The binder covers a largely helical surface on a Myb/SANT-like domain-containing protein from Gossypium. Two stretches far apart in sequence supply its aromatic and aliphatic side chains, along with a few polar and charged ones.

The target sequence is: MLEKVLPHAMLKAKPNFESRIRKLKRDWAIVYDMLSGKYNGSFGWDEYRQMVVAEDAVWNSYIRSHKVAGQFRHRSFPYYDQLTSIYAKD

The starting design, a 66-residue helical minibinder, is: MSPEENAELFVVFAKDAIKSGSRRKMKAVAEIFEKMLANADEQGLSDYHIELVKKYLKKVREALAQ

Here is the predicted structure of the unmutated complex.
Amino acid sequence: MLEKVLPHAMLKAKPNFESRIRKLKRDWAIVYDMLSGKYNGSFGWDEYRQMVVAEDAVWNSYIRSHKVAGQFRHRSFPYYDQLTSIYAKD
Amino acid sequence: MSPEENAELFVVFAKDAIKSGSRRKMKAVAEIFEKMLANADEQGLSDYHIELVKKYLKKVREALAQ
């Protein structure tokens, strides 16, 4: 009788979770810098949509020197508050 | 990312928090798990993932209690 319990064992051995964790930490740092950096007060955090919000002019100016941040212009980051509670004091 | 993937991912953060010995990080992860369980039905979290979160919340709480 073969058992179908492989998902349980695979949870602990999947190397792609380490890659995803590194990306989450990197993405968190990008969002954190927008919200806490020089542009503080120009970037806001929308708690309902879990998104960074700003006027188009602010986005256009920031992206010129921070192109990777552009990915968050139209995309939520639902882990921001949780990751901030873990990493902001580091 | 689905609620199930989210639960699995934060299990890794819980293991890291316990390994680090950082009480602040362990408390943060415990709070995240508590919120996941409070919203589990609304988020459609499966019974398997509910039990997984409960298991690692217990482990974090035990580490905090020493």

On the target, one stretch presents Phe17, Arg20, Ile21 and Leu24 from a helix. The other runs from loop residues Pro78 and Tyr79, through helical Gln82, Leu83, Ser85, Ile86 and Tyr87, to Lys89 and Asp90 in the following loop. All structures and outcomes here are computed predictions, untested by experiment. Each variant is compared with the parent, meaning the best design up to that point.

E51S shortens a glutamate on binder helix 3. The starting design has no reliable placement on the target, so Glu51 has no partners to assign. The mutation is predicted to be harmless, and the parent stays. Ser51 makes no consistent contact with the target, which suggests that the position matters little here.

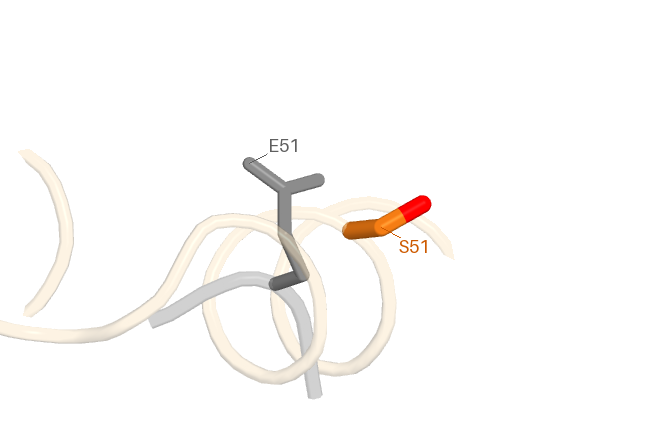
E51S is shown with the old side chain gray and the new one orange; target residues, blue in close-ups, are too distant to appear. Dashes in these pictures mark polar contacts in a single prediction; the text follows the consensus of the predictions, so the two can differ.

E31S makes the same exchange on binder helix 2, again with no dependable contacts to start from. Predicted affinity is about the same, and Glu31 is retained. The variant is no more clearly docked than its parent, so the comparison says little about what this glutamate could do in a formed interface.

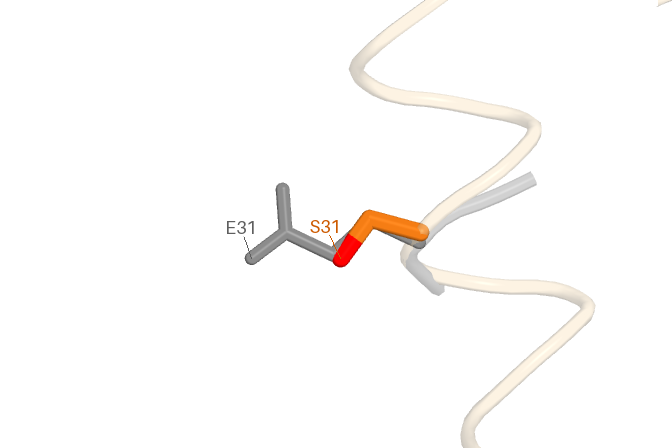
E31S is shown with no target residue near enough to draw.

K59A trims a lysine on binder helix 3 whose partners are likewise undefined. The prediction hardly moves, and the mutation is set aside. The binder still has no settled position.

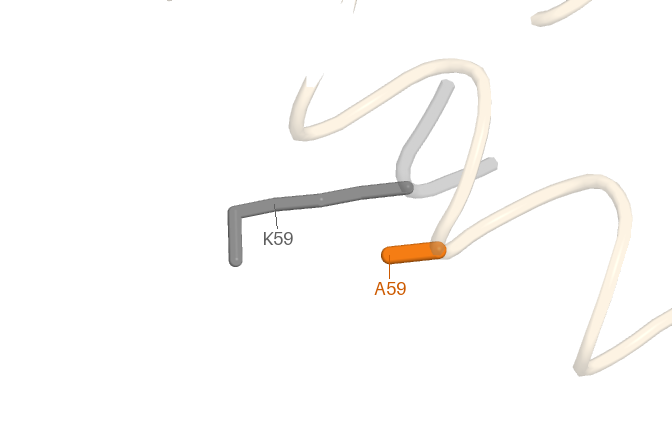
The view of K59A has no target residue in range.

I32A replaces a β-branched side chain on helix 2 of the still undocked binder with a methyl group. Predicted affinity increases greatly, and this variant becomes the parent. The binder now takes a defined position, with Ala32 against target Tyr79 and Gln82. Helix 2 probably has to approach this pair closely, and alanine allows an approach that the bulkier isoleucine obstructs.

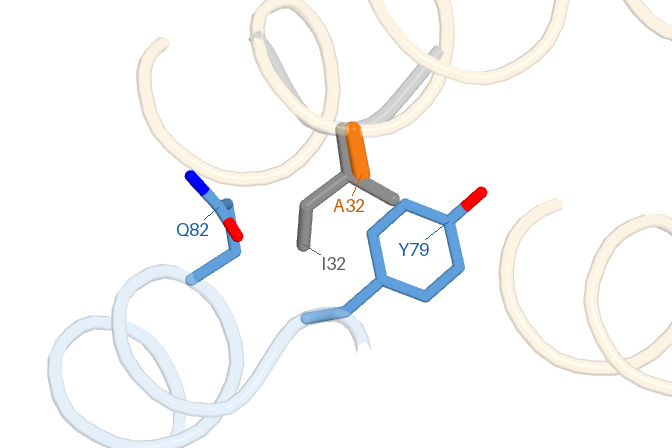
I32A is shown beside target Tyr79 and Gln82, with the old binder laid onto the new pose.

L9N puts an amide on binder helix 1, where Leu9 rests against target Phe17 and Ile21. This is predicted to be harmful, so leucine stays. Asn9 touches only target Ile21, and the binder shifts. Its Phe10 moves from target Tyr79 to Gln82, while its Phe13 and Lys25 lose target Leu24 and Ile86, respectively. Binder Met1 reaches target Tyr79 and binder Asn6 hydrogen-bonds to target Gln82, but these gains apparently cannot offset a polar group on a hydrophobic patch.

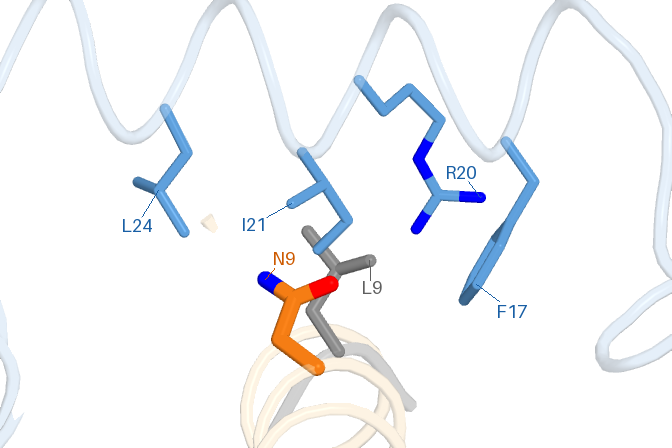
L9N is shown with target Phe17, Arg20, Ile21 and Leu24.

V11F enlarges a valine on binder helix 1 that has no lasting contact with the target. Predicted affinity is essentially unchanged, and so is the parent. The ring finds no regular partner either, so its extra hydrophobic surface seems to go unused. Elsewhere, binder Glu8 picks up target Met10 and binder Phe10 loses target Ile86.

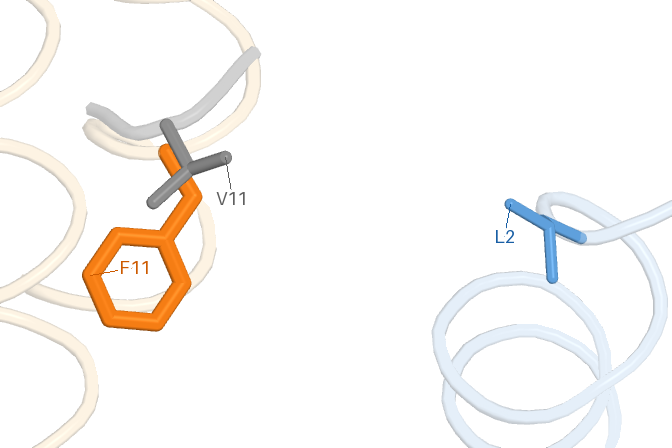
V11F appears with target Leu2.

E31N alters binder Glu31, which in the present parent lies against target Gln82 and hydrogen-bonds to it. Predicted affinity decreases sharply, and the mutation is dropped. The variant cannot be placed reliably. Asparagine is shorter and uncharged, and may be unable to reproduce that hydrogen bond. The earlier neutral result for serine is compatible with this, since that parent had no defined interface to lose.

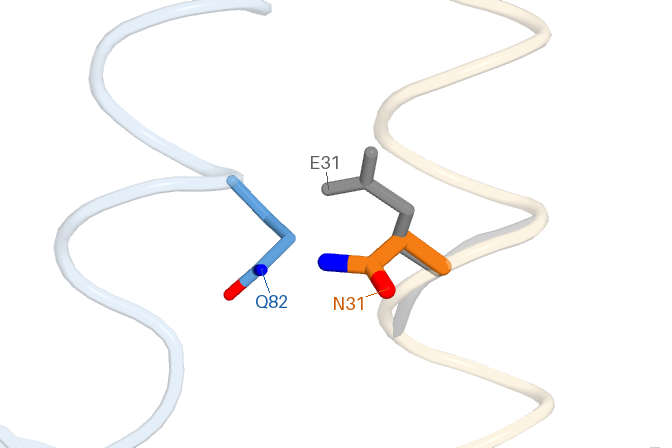
E31N is shown near target Gln82, with the variant laid onto the parent's pose.

M36W puts an indole on binder helix 2 in place of a methionine that touches target Tyr79. The change is predicted to be very harmful, and Met36 remains. With tryptophan, the binder has no clear docking position. A flexible methionine can presumably mould itself to the tyrosine ring, whereas a large, rigid side chain crowds it.

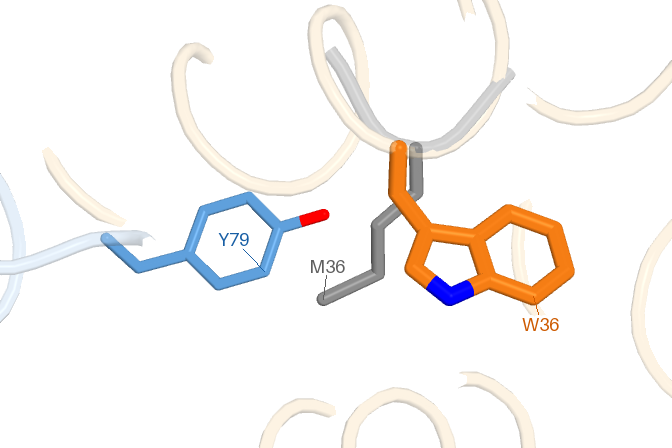
M36W is overlaid on the parent's pose beside target Tyr79.

A32P exchanges the binder alanine that sits against target Tyr79 and Gln82. A large decrease in predicted affinity follows, so alanine is kept. No trustworthy complex emerges. Proline is compact, but it lacks a backbone amide hydrogen and tends to bend helices. Taken with the isoleucine result, this suggests that position 32 needs a residue that is both small and comfortable in a helix.

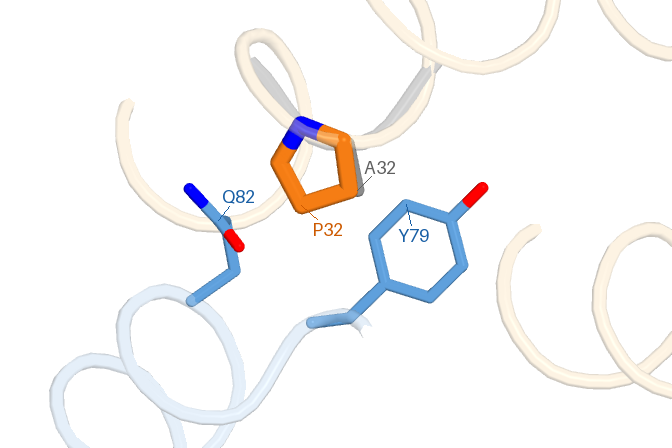
A32P is shown with target Tyr79 and Gln82, the variant superimposed on the parent's pose.

V29E introduces a charge on binder helix 2, where Val29 only grazes target Ile86. It is predicted to be strongly harmful and is not carried forward. The binder loses its defined placement, which so marginal a contact does not explain. Valine may help pack the binder's own helices, or a carboxylate may be poorly tolerated beside the target's isoleucine.

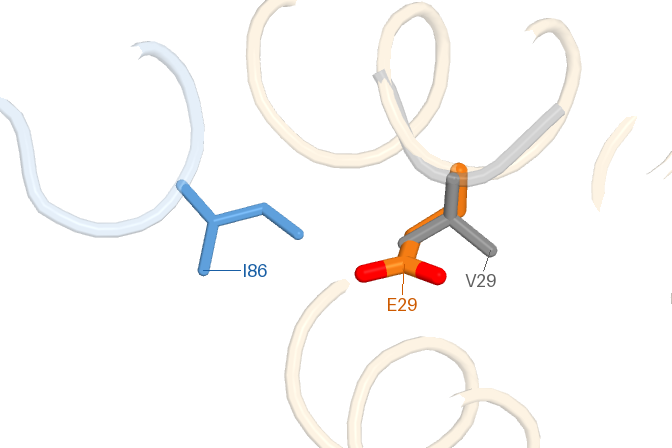
V29E is laid onto the parent's pose next to target Ile86.

K15D reverses the charge of a lysine on binder helix 1 that has no persistent target partner. The predicted effect is neutral, and the parent stands. Binder Asp15 and Val12 now touch target His8, and binder Glu8 and Val11 touch target Leu11, while that glutamate leaves target Phe17. These contacts seem to be peripheral, changing without net benefit.

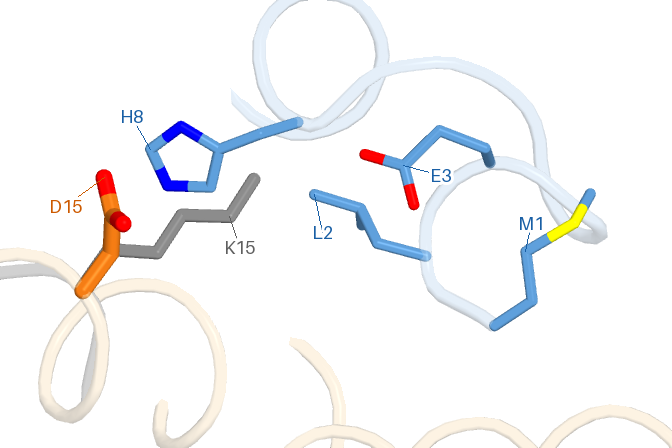
K15D is shown with target Met1, Leu2, Glu3 and His8.

E5H replaces a glutamate on binder helix 1 that lies along target Arg20 and forms a salt bridge with it. Predicted affinity decreases steeply, so Glu5 stays. His5 has no stable target contact, the binder shifts, and the hydrogen bond from binder Glu31 to target Gln82 disappears. Histidine offers the arginine no negative charge, and the loss over on helix 2 suggests that the salt bridge helps position the whole binder.

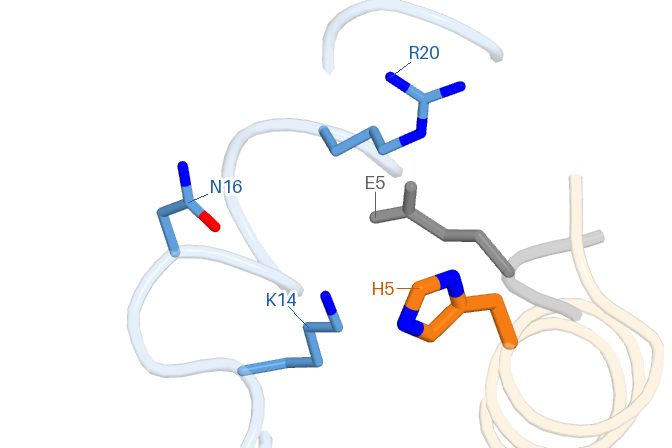
E5H appears with target Lys14, Asn16 and Arg20.

F10Y adds a hydroxyl to binder Phe10, a helix 1 ring nestled among target Tyr79, Leu83 and Ile86. The addition is predicted to be harmful, and phenylalanine is retained. The binder docks differently, with Tyr10 touching only target Ile86. The likely cause is the cost of burying a hydroxyl in mostly nonpolar surroundings.

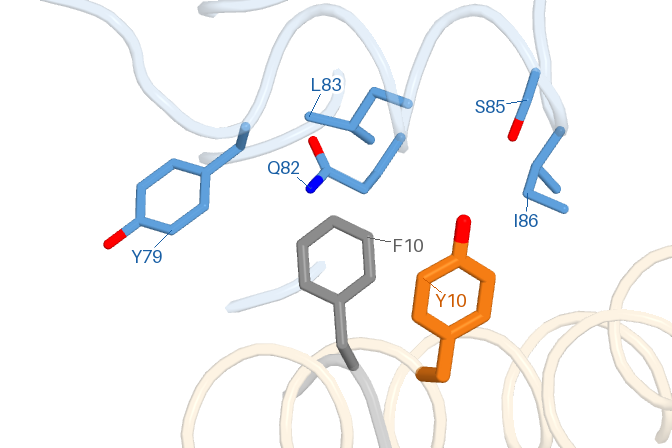
F10Y is shown with target Tyr79, Gln82, Leu83, Ser85 and Ile86.

F13L puts a smaller aliphatic side chain on binder helix 1, where Phe13 contacts target Leu24, Leu83 and Ile86. The mutation is predicted to be helpful, and it joins I32A in the parent. Leu13 leans on target Ile21 instead, and binder Leu9 reaches target Leu24. On helix 2, binder Lys25 gains a salt bridge to target Asp90, and binder Arg24 meets target Lys89 while giving up a hydrogen bond to the backbone of target Ala88. Binder Phe10 also loses target Ile86. Leucine may let both helices settle more favorably while keeping the position hydrophobic, though no single new contact can be given the credit.

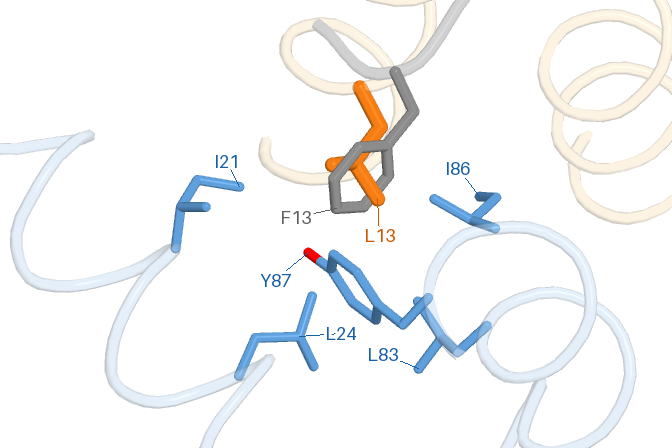
F13L is shown among target Ile21, Leu24, Leu83, Ile86 and Tyr87.

D47G removes a side chain on binder helix 3 that does not consistently reach the target. Predicted affinity holds about level, and the parent keeps its aspartate. Gly47 has no regular partner either, as expected if this helix lies outside the interface.

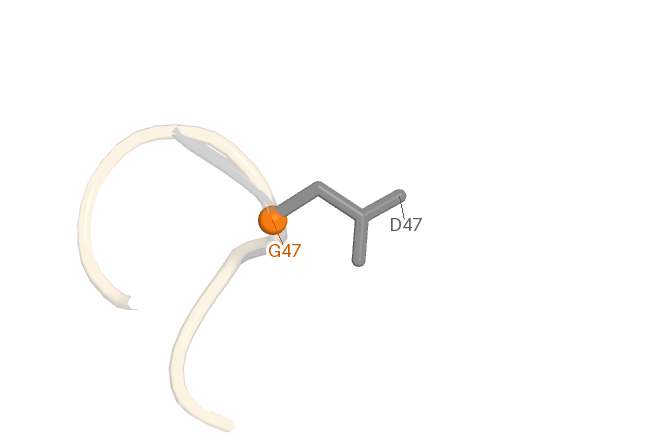
D47G is shown with the old binder laid onto the new pose and no target residue close enough to draw.

N6F places an aromatic ring on binder helix 1, where Asn6 touches target Tyr79. The swap is predicted to be harmless but no improvement, and it is not kept. Phe6 contacts both target Pro78 and Tyr79, and binder Met1 reaches target Leu24. The added contacts do not account for the flat outcome, though a partly exposed position might accept either side chain.

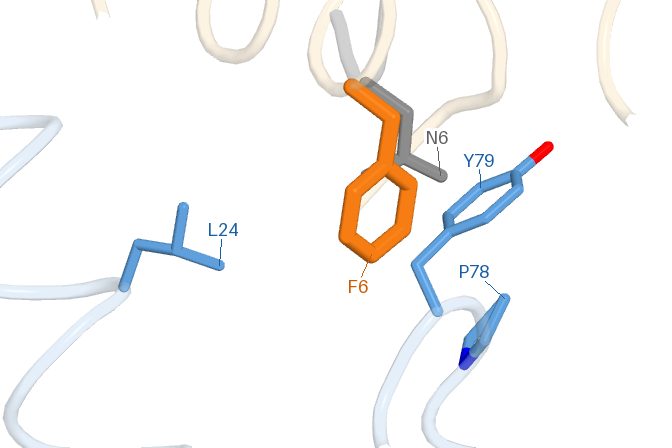
N6F appears with target Leu24, Pro78 and Tyr79.

The best design overall is I32A/F13L, with a confidently modelled interface and a predicted affinity far above that of the start. Its sequence is: MSPEENAELFVVLAKDAIKSGSRRKMKAVAEAFEKMLANADEQGLSDYHIELVKKYLKKVREALAQ

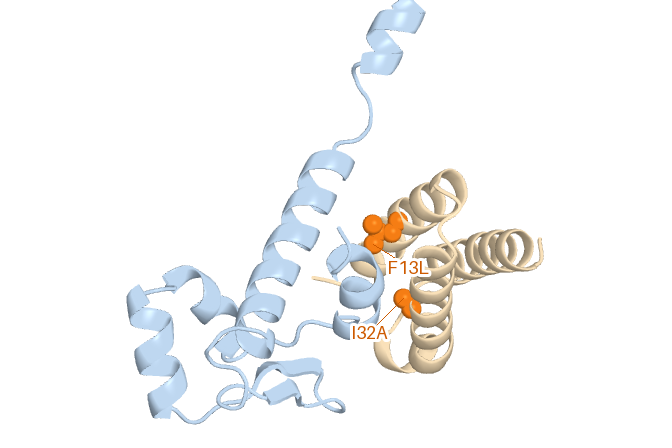
The whole final complex is shown with the target pale blue, the binder pale orange and the I32A/F13L side chains as orange spheres.

The predictions favor a binder that meets this target with two helices. On helix 1, they favor nonpolar side chains at the center: binder Leu9, Val12 and Leu13 cover the target patch of Phe17, Ile21 and Leu24, and binder Phe10 meets target Tyr79 and Leu83. Leucine is preferred to phenylalanine at position 13. Alongside, binder Glu5 and Glu8 pair with target Arg20, although only the former is probed by mutation.

On helix 2, the preference is for a small, helix-forming residue at position 32, a glutamate at 31 to hydrogen-bond with target Gln82, and a flexible methionine at 36 against target Tyr79. The remaining contacts are modelled but not varied: binder Ala28 sits on target Gln82 and Ile86, binder Lys35 on target Tyr79, and binder Arg24 and Lys25 engage the target's Ser85 backbone, Ile86, Lys89 and Asp90.

In the binder, the predictions argue against extra bulk at 32 or 36, proline at 32, added polarity at 9 or 10, a negative charge at 29, and giving up the glutamate at 5 or 31. The mutations tried at 6, 11 and 15 and on helix 3 make little predicted difference, even where they add contacts.